Mutating a nanobody against ribonuclease VapC

The target is ribonuclease VapC from Gammaproteobacteria: MKVAVDSSILVAALLPHEDGHQACVALLEQSSHVTAWPHVMSETFSSLTGGRHGWRAKPNQASQLIDDLLPQLSFTELTATDMSAALREAHLVGVRGGAIYDYLHLVAAKKAGAEAFYTLNSRHFAAVARAGDPHILSPESSL

The starting nanobody, numbered sequentially along its chain rather than by an antibody scheme: DVQLQASGGGSVQAGGSLRLSCVASQNILSMFSLGWYRQVPGSQRERVALIWVSTVNYAGSVEGRFTISRDNAKNSIYLQMNNLKPEDSAVYYCRAIGGGLYWGQGTQVTVSS

Backbone model:
Amino acid sequence: MKVAVDSSILVAALLPHEDGHQACVALLEQSSHVTAWPHVMSETFSSLTGGRHGWRAKPNQASQLIDDLLPQLSFTELTATDMSAALREAHLVGVRGGAIYDYLHLVAAKKAGAEAFYTLNSRHFAAVARAGDPHILSPESSL
Amino acid sequence: DVQLQASGGGSVQAGGSLRLSCVASQNILSMFSLGWYRQVPGSQRERVALIWVSTVNYAGSVEGRFTISRDNAKNSIYLQMNNLKPEDSAVYYCRAIGGGLYWGQGTQVTVSS
């Protein structure tokens, strides 16, 4: 079963004190195929170095944490052609501003043929999801 | 506040073996990423072996020759290095992640032909 994840899964898996830490670690260990859009790495870096989680990583620490996750993941790229096509259709779900990134995560997940998209921010992704997109799930709700 | 102490380096002839040890000052059960890195002067530090939670990964250059392990009861991380080659000569560092990122002091490994 191929699943896709956003950066909230990665951040929680890397920070033992975060709500959902154990569920996110279990998701990454137990799933046979975990994919992500590479932008997830930039989002994870931003979150780790920004200090919102009660711990602020130095840039070198954040990059090493992200590097540790790479063996657990495959990546689904969006080409310039993929991006252009996705942007032309974004109006159909009312995507504006920063919501474009959540939308593009789902575009990449659909391109990968993922059956589910796991996130700790399910309402954000539900707001930009289309018919035929992967099922949006929380790791704890999948139990 | 976690201290890592690496040991077990030394000189060995090609084809030989060494076992590196790294002892943590606190319980390593909470540490979800444990690794060994090495550095040759003038180069970047490179990852040799990694335990992420329960998954183990190796650099291609050490595949089948090196084994990383952990002993939670002894708060220790090990690197068993077999069939050593001159290109394995480096300073080896252990690293742990859990609540913070911690590096050990290096231990020199020298492999002579």

All structures and binding outcomes here are computed predictions, with no experiment behind them.

The first variant is W52H, compared with the starting design as the reference. The binder's Trp52, in CDR2, packs against Leu28, Leu69 and Gln72 on the target's helices. Introducing W52H sharply lowers the predicted affinity. The variant has no reliable pose from which to read contacts, but a small, polar imidazole probably cannot cover the two leucines as the indole does.

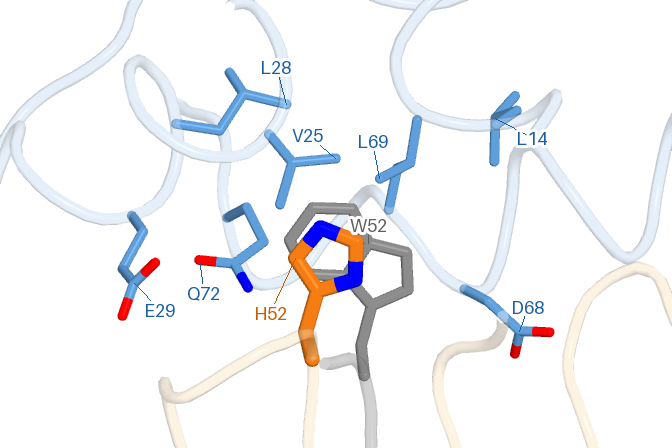
W52H near target Leu28, Leu69 and Gln72, with the old side chain gray, the new one orange and target residues blue. The close-ups each come from a single predicted structure, whose polar contacts are dashed; some don't hold up in repeat predictions, and the text doesn't count them.

In CDR1, S33T adds a methyl group to a serine that hydrogen-bonds to the target's Asp68. Under this mutation, predicted affinity goes down, and the binder cannot be placed with confidence. Threonine keeps the hydroxyl, so its branch may crowd the site or turn that hydroxyl away from the carboxylate.

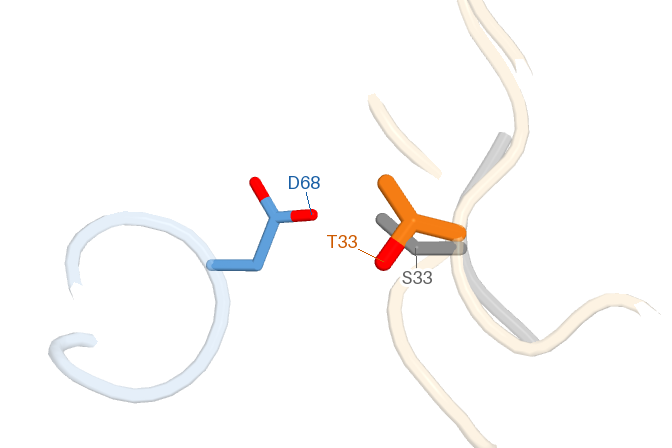
S33T beside target Asp68, with the variant laid onto the earlier design's pose.

F32A/W52H pairs the histidine at 52 with truncation of Phe32, a CDR1 residue lying against the target's Leu14, Pro16 and Leu65. This variant looks like a worse predicted binder than the reference, and its pose is uncertain. Both mutations remove hydrophobic surface, but W52H is harmful by itself, so we cannot conclude that position 32 needs a ring.

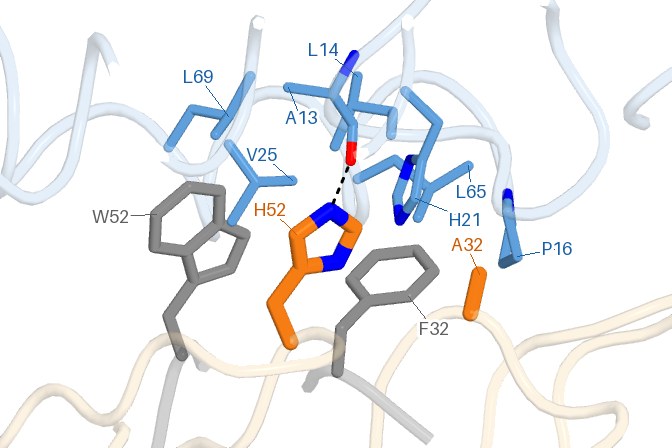
F32A/W52H with target residues including Leu14, Pro16, Leu65 and Leu69.

T55F/R95Y replaces the binder's Thr55, which rests on target Gln72, and Arg95 in CDR3, which forms a salt bridge with target Asp68. Predicted binding trails that of the reference, with no dependable model of the complex. Tyrosine cannot supply the charge for that salt bridge, a plausible cost, although the bulky phenylalanine may also contribute.

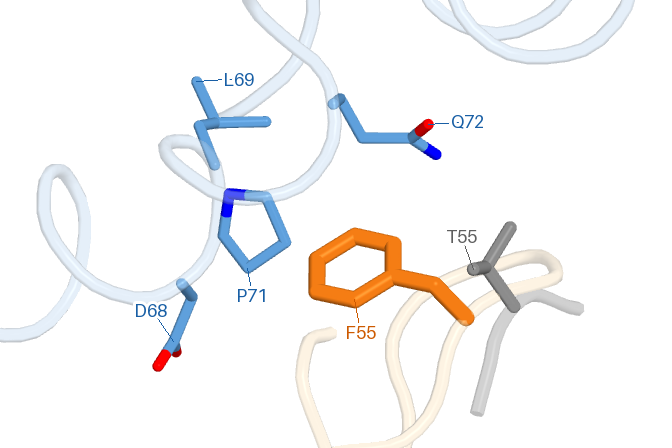
T55F near target Asp68, Leu69, Pro71 and Gln72.

N57F/I97H changes Asn57 in CDR2, which touches the target's Pro71, and Ile97 in CDR3, which packs on its Leu65. Introducing the pair lowers the predicted affinity and leaves the docking unresolved. Either ring could fit poorly where a more compact side chain sat, and the two effects cannot be separated.

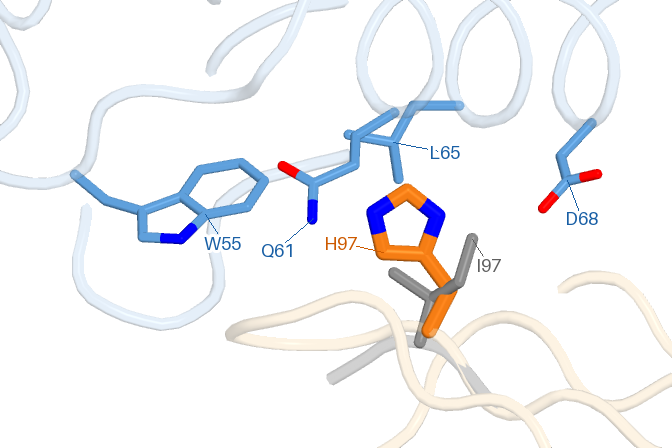
I97H near target Trp55, Gln61, Leu65 and Asp68, with the variant superposed on the earlier design's pose.

L50V/S54I alters two CDR2 residues. Leu50 packs against the target's Asp68, while Ser54 hydrogen-bonds to its Glu29 through both backbone and side chain. Under these mutations, computed affinity goes down, and no trustworthy pose emerges. Isoleucine has no hydroxyl to offer the glutamate and valine has less reach than leucine, so either could be responsible.

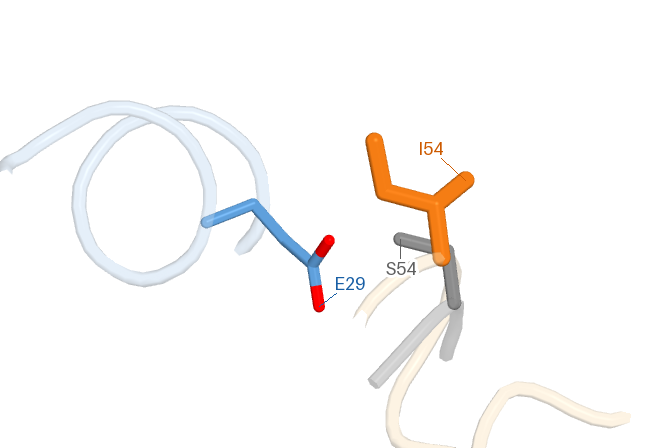
S54I beside target Glu29.

V53K puts a lysine in place of the CDR2 valine that packs on the target's Val25 and Glu29. The variant looks like a worse binder in the prediction, and its placement is doubtful. A positive charge near Glu29 might seem attractive, but I suspect that compact nonpolar packing against Val25 is worth more than a flexible lysine can recover.

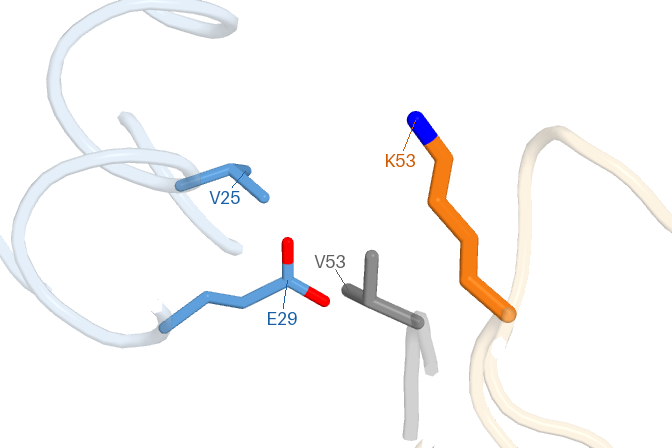
V53K near target Val25 and Glu29, with the variant laid onto the earlier design's pose.

F32L/S54N changes the phenylalanine lying on target Leu14, Pro16 and Leu65, together with the serine bonded to Glu29. Predicted binding surpasses that of the reference, and this variant becomes the new reference. Leu32 packs on Leu14, Asn54 keeps the backbone hydrogen bond to Glu29, and the binder's Trp52 now also contacts Glu29. The mutated residues themselves touch less than before, so their contacts do not explain the gain. A smaller hydrophobe at 32 may let the neighboring loops settle better, but both mutations arrived together.

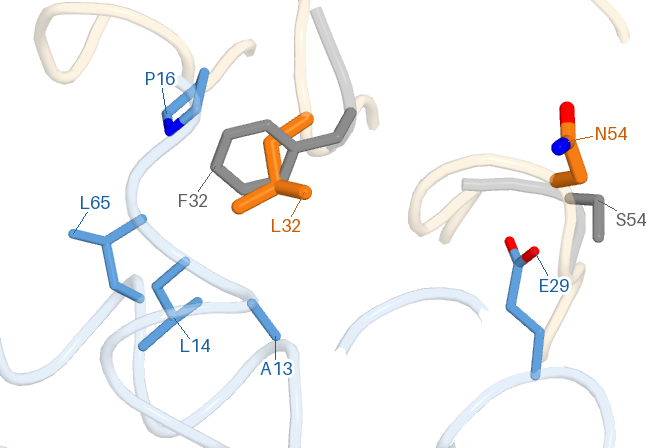
F32L/S54N with target Ala13, Leu14, Pro16, Glu29 and Leu65.

L32P substitutes proline for the leucine now resting on target Leu14. Introducing it greatly lowers the predicted affinity, and the model loses any convincing pose. Proline shortens the side chain, removes the backbone NH and restricts the backbone angles. It could well distort CDR1, including the adjacent Ser33 that binds the target's Asp68.

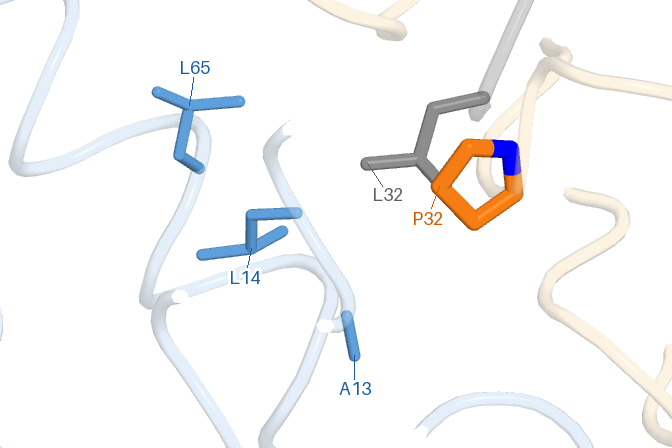
L32P near target Ala13, Leu14 and Leu65.

I97S/G99F redistributes bulk along CDR3. In the reference, Ile97 packs on the target's Gln64 and Leu65, and Gly99 only grazes its Trp55. Under this pair, predicted affinity goes up, and both mutations are carried forward. Ser97 makes little contact, but Phe99 packs against target Pro16, His17 and Trp55, and its backbone hydrogen-bonds to Gln61. Over in CDR2, Thr55 gains backbone and side-chain hydrogen bonds to target Glu29. The likeliest source of the gain is the ring covering a surface that glycine left nearly bare, though the smaller serine may help the loop accommodate it.

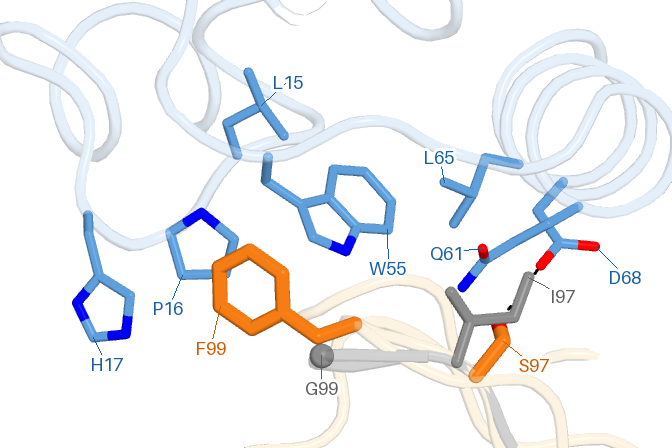
I97S/G99F with target residues including Pro16, His17, Trp55, Gln61 and Leu65.

S97F/G98V enlarges two CDR3 residues that scarcely meet the target: Ser97 brushes Leu65 and Asp68, and Gly98 brushes Trp55, Gln61 and Leu65. The variant looks like a worse predicted binder than the reference. Phe97 does pack on target Trp55 and Leu65, while Val98 finds no stable contact. Added packing is evidently no guarantee of improvement. The new ring may compete with Phe99 for Trp55, or the branched valine may strain the loop.

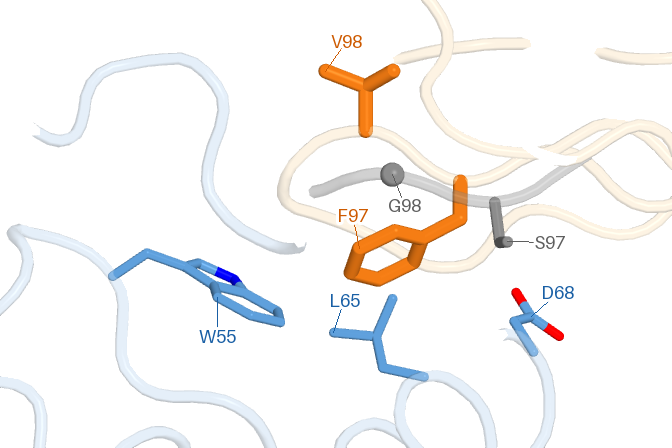
S97F/G98V near target Trp55, Leu65 and Asp68.

G98D changes that same lightly engaged glycine on its own. Predicted binding surpasses that of the reference, and the mutation is kept. Asp98 itself only skims the target's Pro16, and the main difference lies next door. Phe99 leaves Pro16 and His17 and gains packing on target Leu48, Ala57 and Leu65, while the binder's Arg95 gives up a hydrogen bond to Gln64. I read this as an indirect effect, in which aspartate favors a loop shape that seats the phenylalanine in a more hydrophobic site.

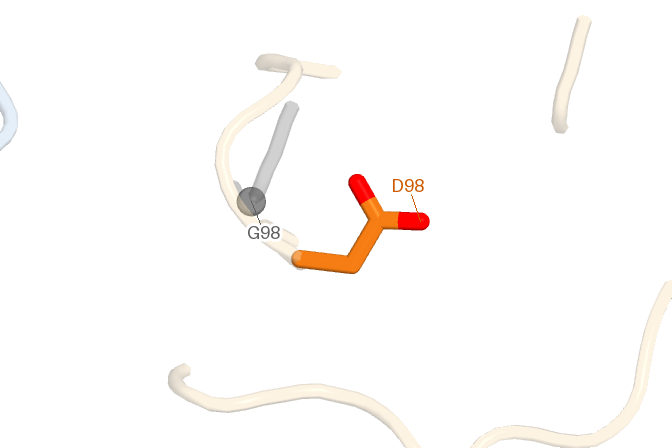
G98D, with no target residue close enough to be drawn.

L50R/F99L replaces the leucine against target Asp68 and the phenylalanine that now packs on Leu15, Leu48, Trp55, Ala57 and Leu65. Introducing these mutations lowers the predicted affinity by a wide margin. Arg50 shifts to the target's Pro71 and hydrogen-bonds to Gln72, while Leu99 keeps Leu15 and Trp55 but loses the other packing and the backbone bond to Gln61. New contacts from the binder's Ser33 and Ser97 to Asp68 do not compensate. Leucine probably underfills the hydrophobic site, although the arginine may share the blame.

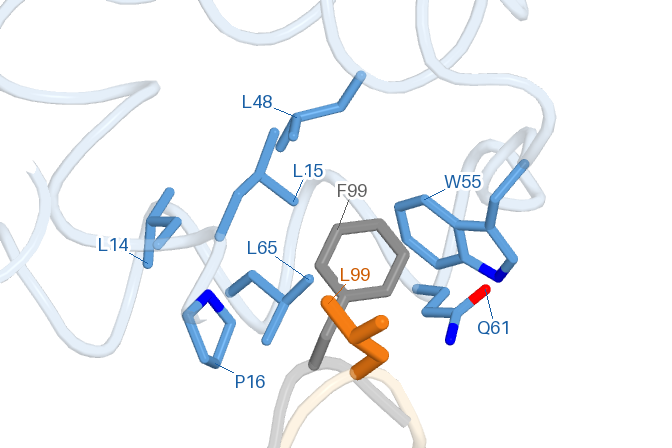
F99L among target residues including Leu15, Leu48, Trp55 and Leu65.

N54F/F99Q puts a ring in place of the asparagine, which by now bonds to target Glu29 through both backbone and side chain, and an amide in place of the ring in the hydrophobic site. Under these mutations, modelled affinity goes down. Phe54 lies against Glu29 without hydrogen bonding. Gln99 keeps the backbone bond to target Gln61 and touches Leu15, Pro16 and Trp55, but no longer packs on Leu48, Ala57 or Leu65. Each position appears to receive the chemistry better suited to the other, though their separate costs are unknown.

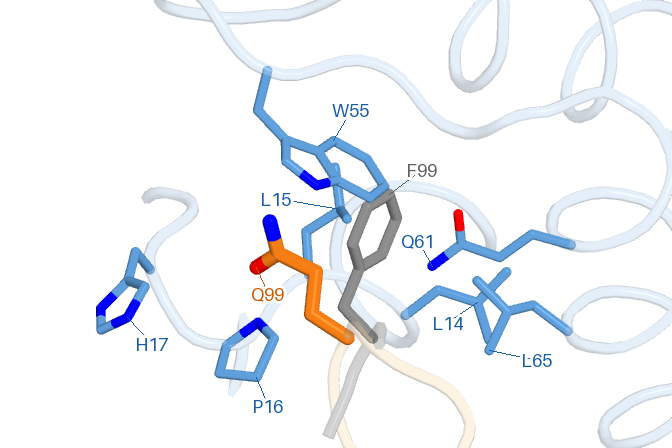
F99Q near target residues including Leu15, Pro16, Trp55 and Gln61.

N54S returns the Glu29-binding asparagine to the original serine. In the prediction, this looks like neither a better nor a worse binder, so the reference retains Asn54. Serine makes the same kinds of backbone and side-chain hydrogen bonds, suggesting that either small polar residue will serve. It also hints that F32L drove the earlier F32L/S54N gain, although CDR3 has changed since then.

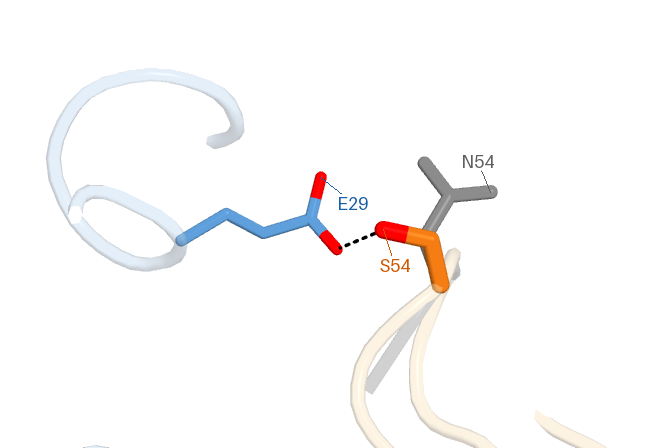
N54S beside target Glu29.

S33R/N57Y enlarges the serine bonded to target Asp68 and the asparagine resting on Pro71. Predicted binding falls far behind that of the reference, and the complex cannot be modelled with confidence. Arginine complements aspartate in principle, but the binder's Arg95 and framework Arg47 already pair with Asp68, so another may bring crowding and charge repulsion. That would fit the poor tolerance of even threonine at 33, though Tyr57 could also interfere.

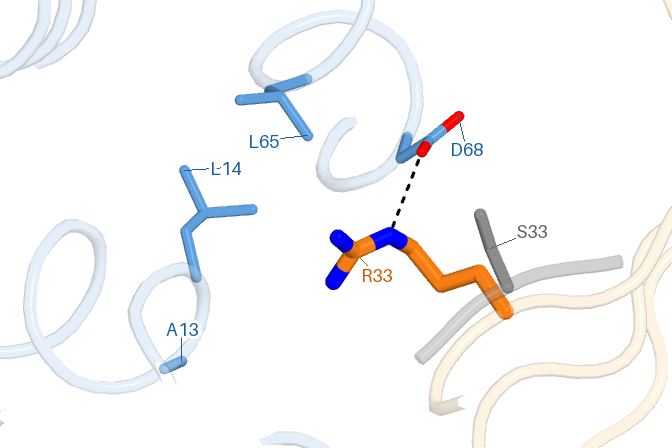
S33R near target Ala13, Leu14, Leu65 and Asp68.

W52A/F99G strips away two aromatic side chains. In the reference, Trp52 spans the target's Ala13, Val25, Leu28, Glu29, Asp68, Leu69 and Gln72, and Phe99 fills the site beside Trp55. Introducing both mutations severely lowers the predicted affinity. Ala52 makes just a backbone hydrogen bond to Gln72, and Gly99 hardly touches the target. The neighbors shift too: the binder's Val53 trades Val25 for Gln72, and Leu32 loses a contact with Pro16. The rings probably both bury hydrophobic surface and hold the surrounding loops in register.

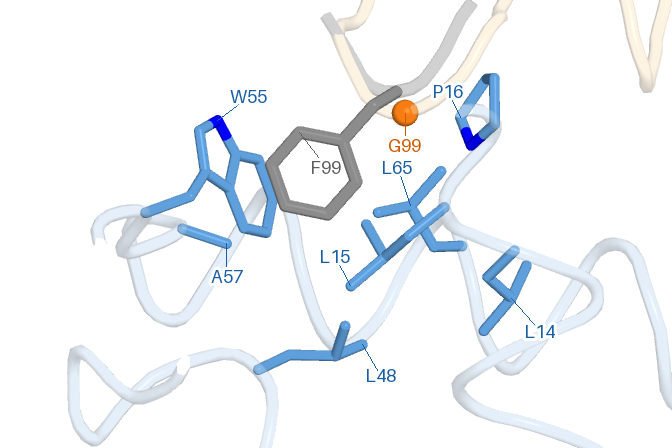
F99G with target residues including Leu15, Leu48, Trp55, Ala57 and Leu65.

The best design overall carries F32L/S54N/I97S/G98D/F99's parent mutation G99F, has a confidently modelled interface and is predicted to bind far better than the start. Its sequence is: DVQLQASGGGSVQAGGSLRLSCVASQNILSMLSLGWYRQVPGSQRERVALIWVNTVNYAGSVEGRFTISRDNAKNSIYLQMNNLKPEDSAVYYCRASDFGLYWGQGTQVTVSS

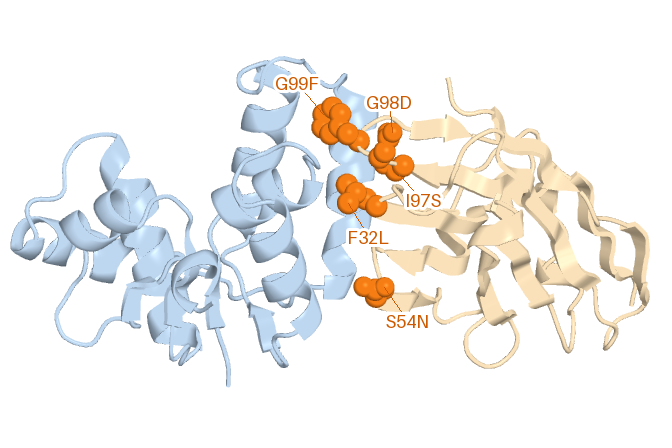
The whole final complex, with the target pale blue, the binder pale orange and the side chains that differ from the start as orange spheres.

Against this face of VapC, the predictions favor two aromatic anchors on the binder: tryptophan at 52, over the target's Val25, Leu28 and Leu69, and phenylalanine at 99, against Leu15, Leu48, Trp55, Ala57 and Leu65. The evidence for Trp52 includes a single mutation, whereas Phe99 was only ever introduced or replaced alongside another change. Compact hydrophobes suit the supporting positions, with Leu32 on target Leu14 and Pro16 and Val53 on target Val25. Near Phe99, the favored combination is a small serine at 97 and an aspartate at 98 that seems to act through loop shape.

The predictions also favor keeping polar partners for two acidic target residues. Asp68 takes a hydrogen bond from the binder's Ser33 and salt bridges from Arg47 and Arg95, with Leu50 packed alongside. Glu29 takes hydrogen bonds from Thr55 and from either asparagine or serine at 54. The clearest things to avoid are histidine at 52, proline at 32, threonine at 33 and lysine at 53. On the weaker evidence of paired mutations, the predictions also argue against shrinking the anchor at 99, placing hydrophobes at 54 or rings at 55, 57 and 97, and adding arginines merely because an acidic residue is nearby.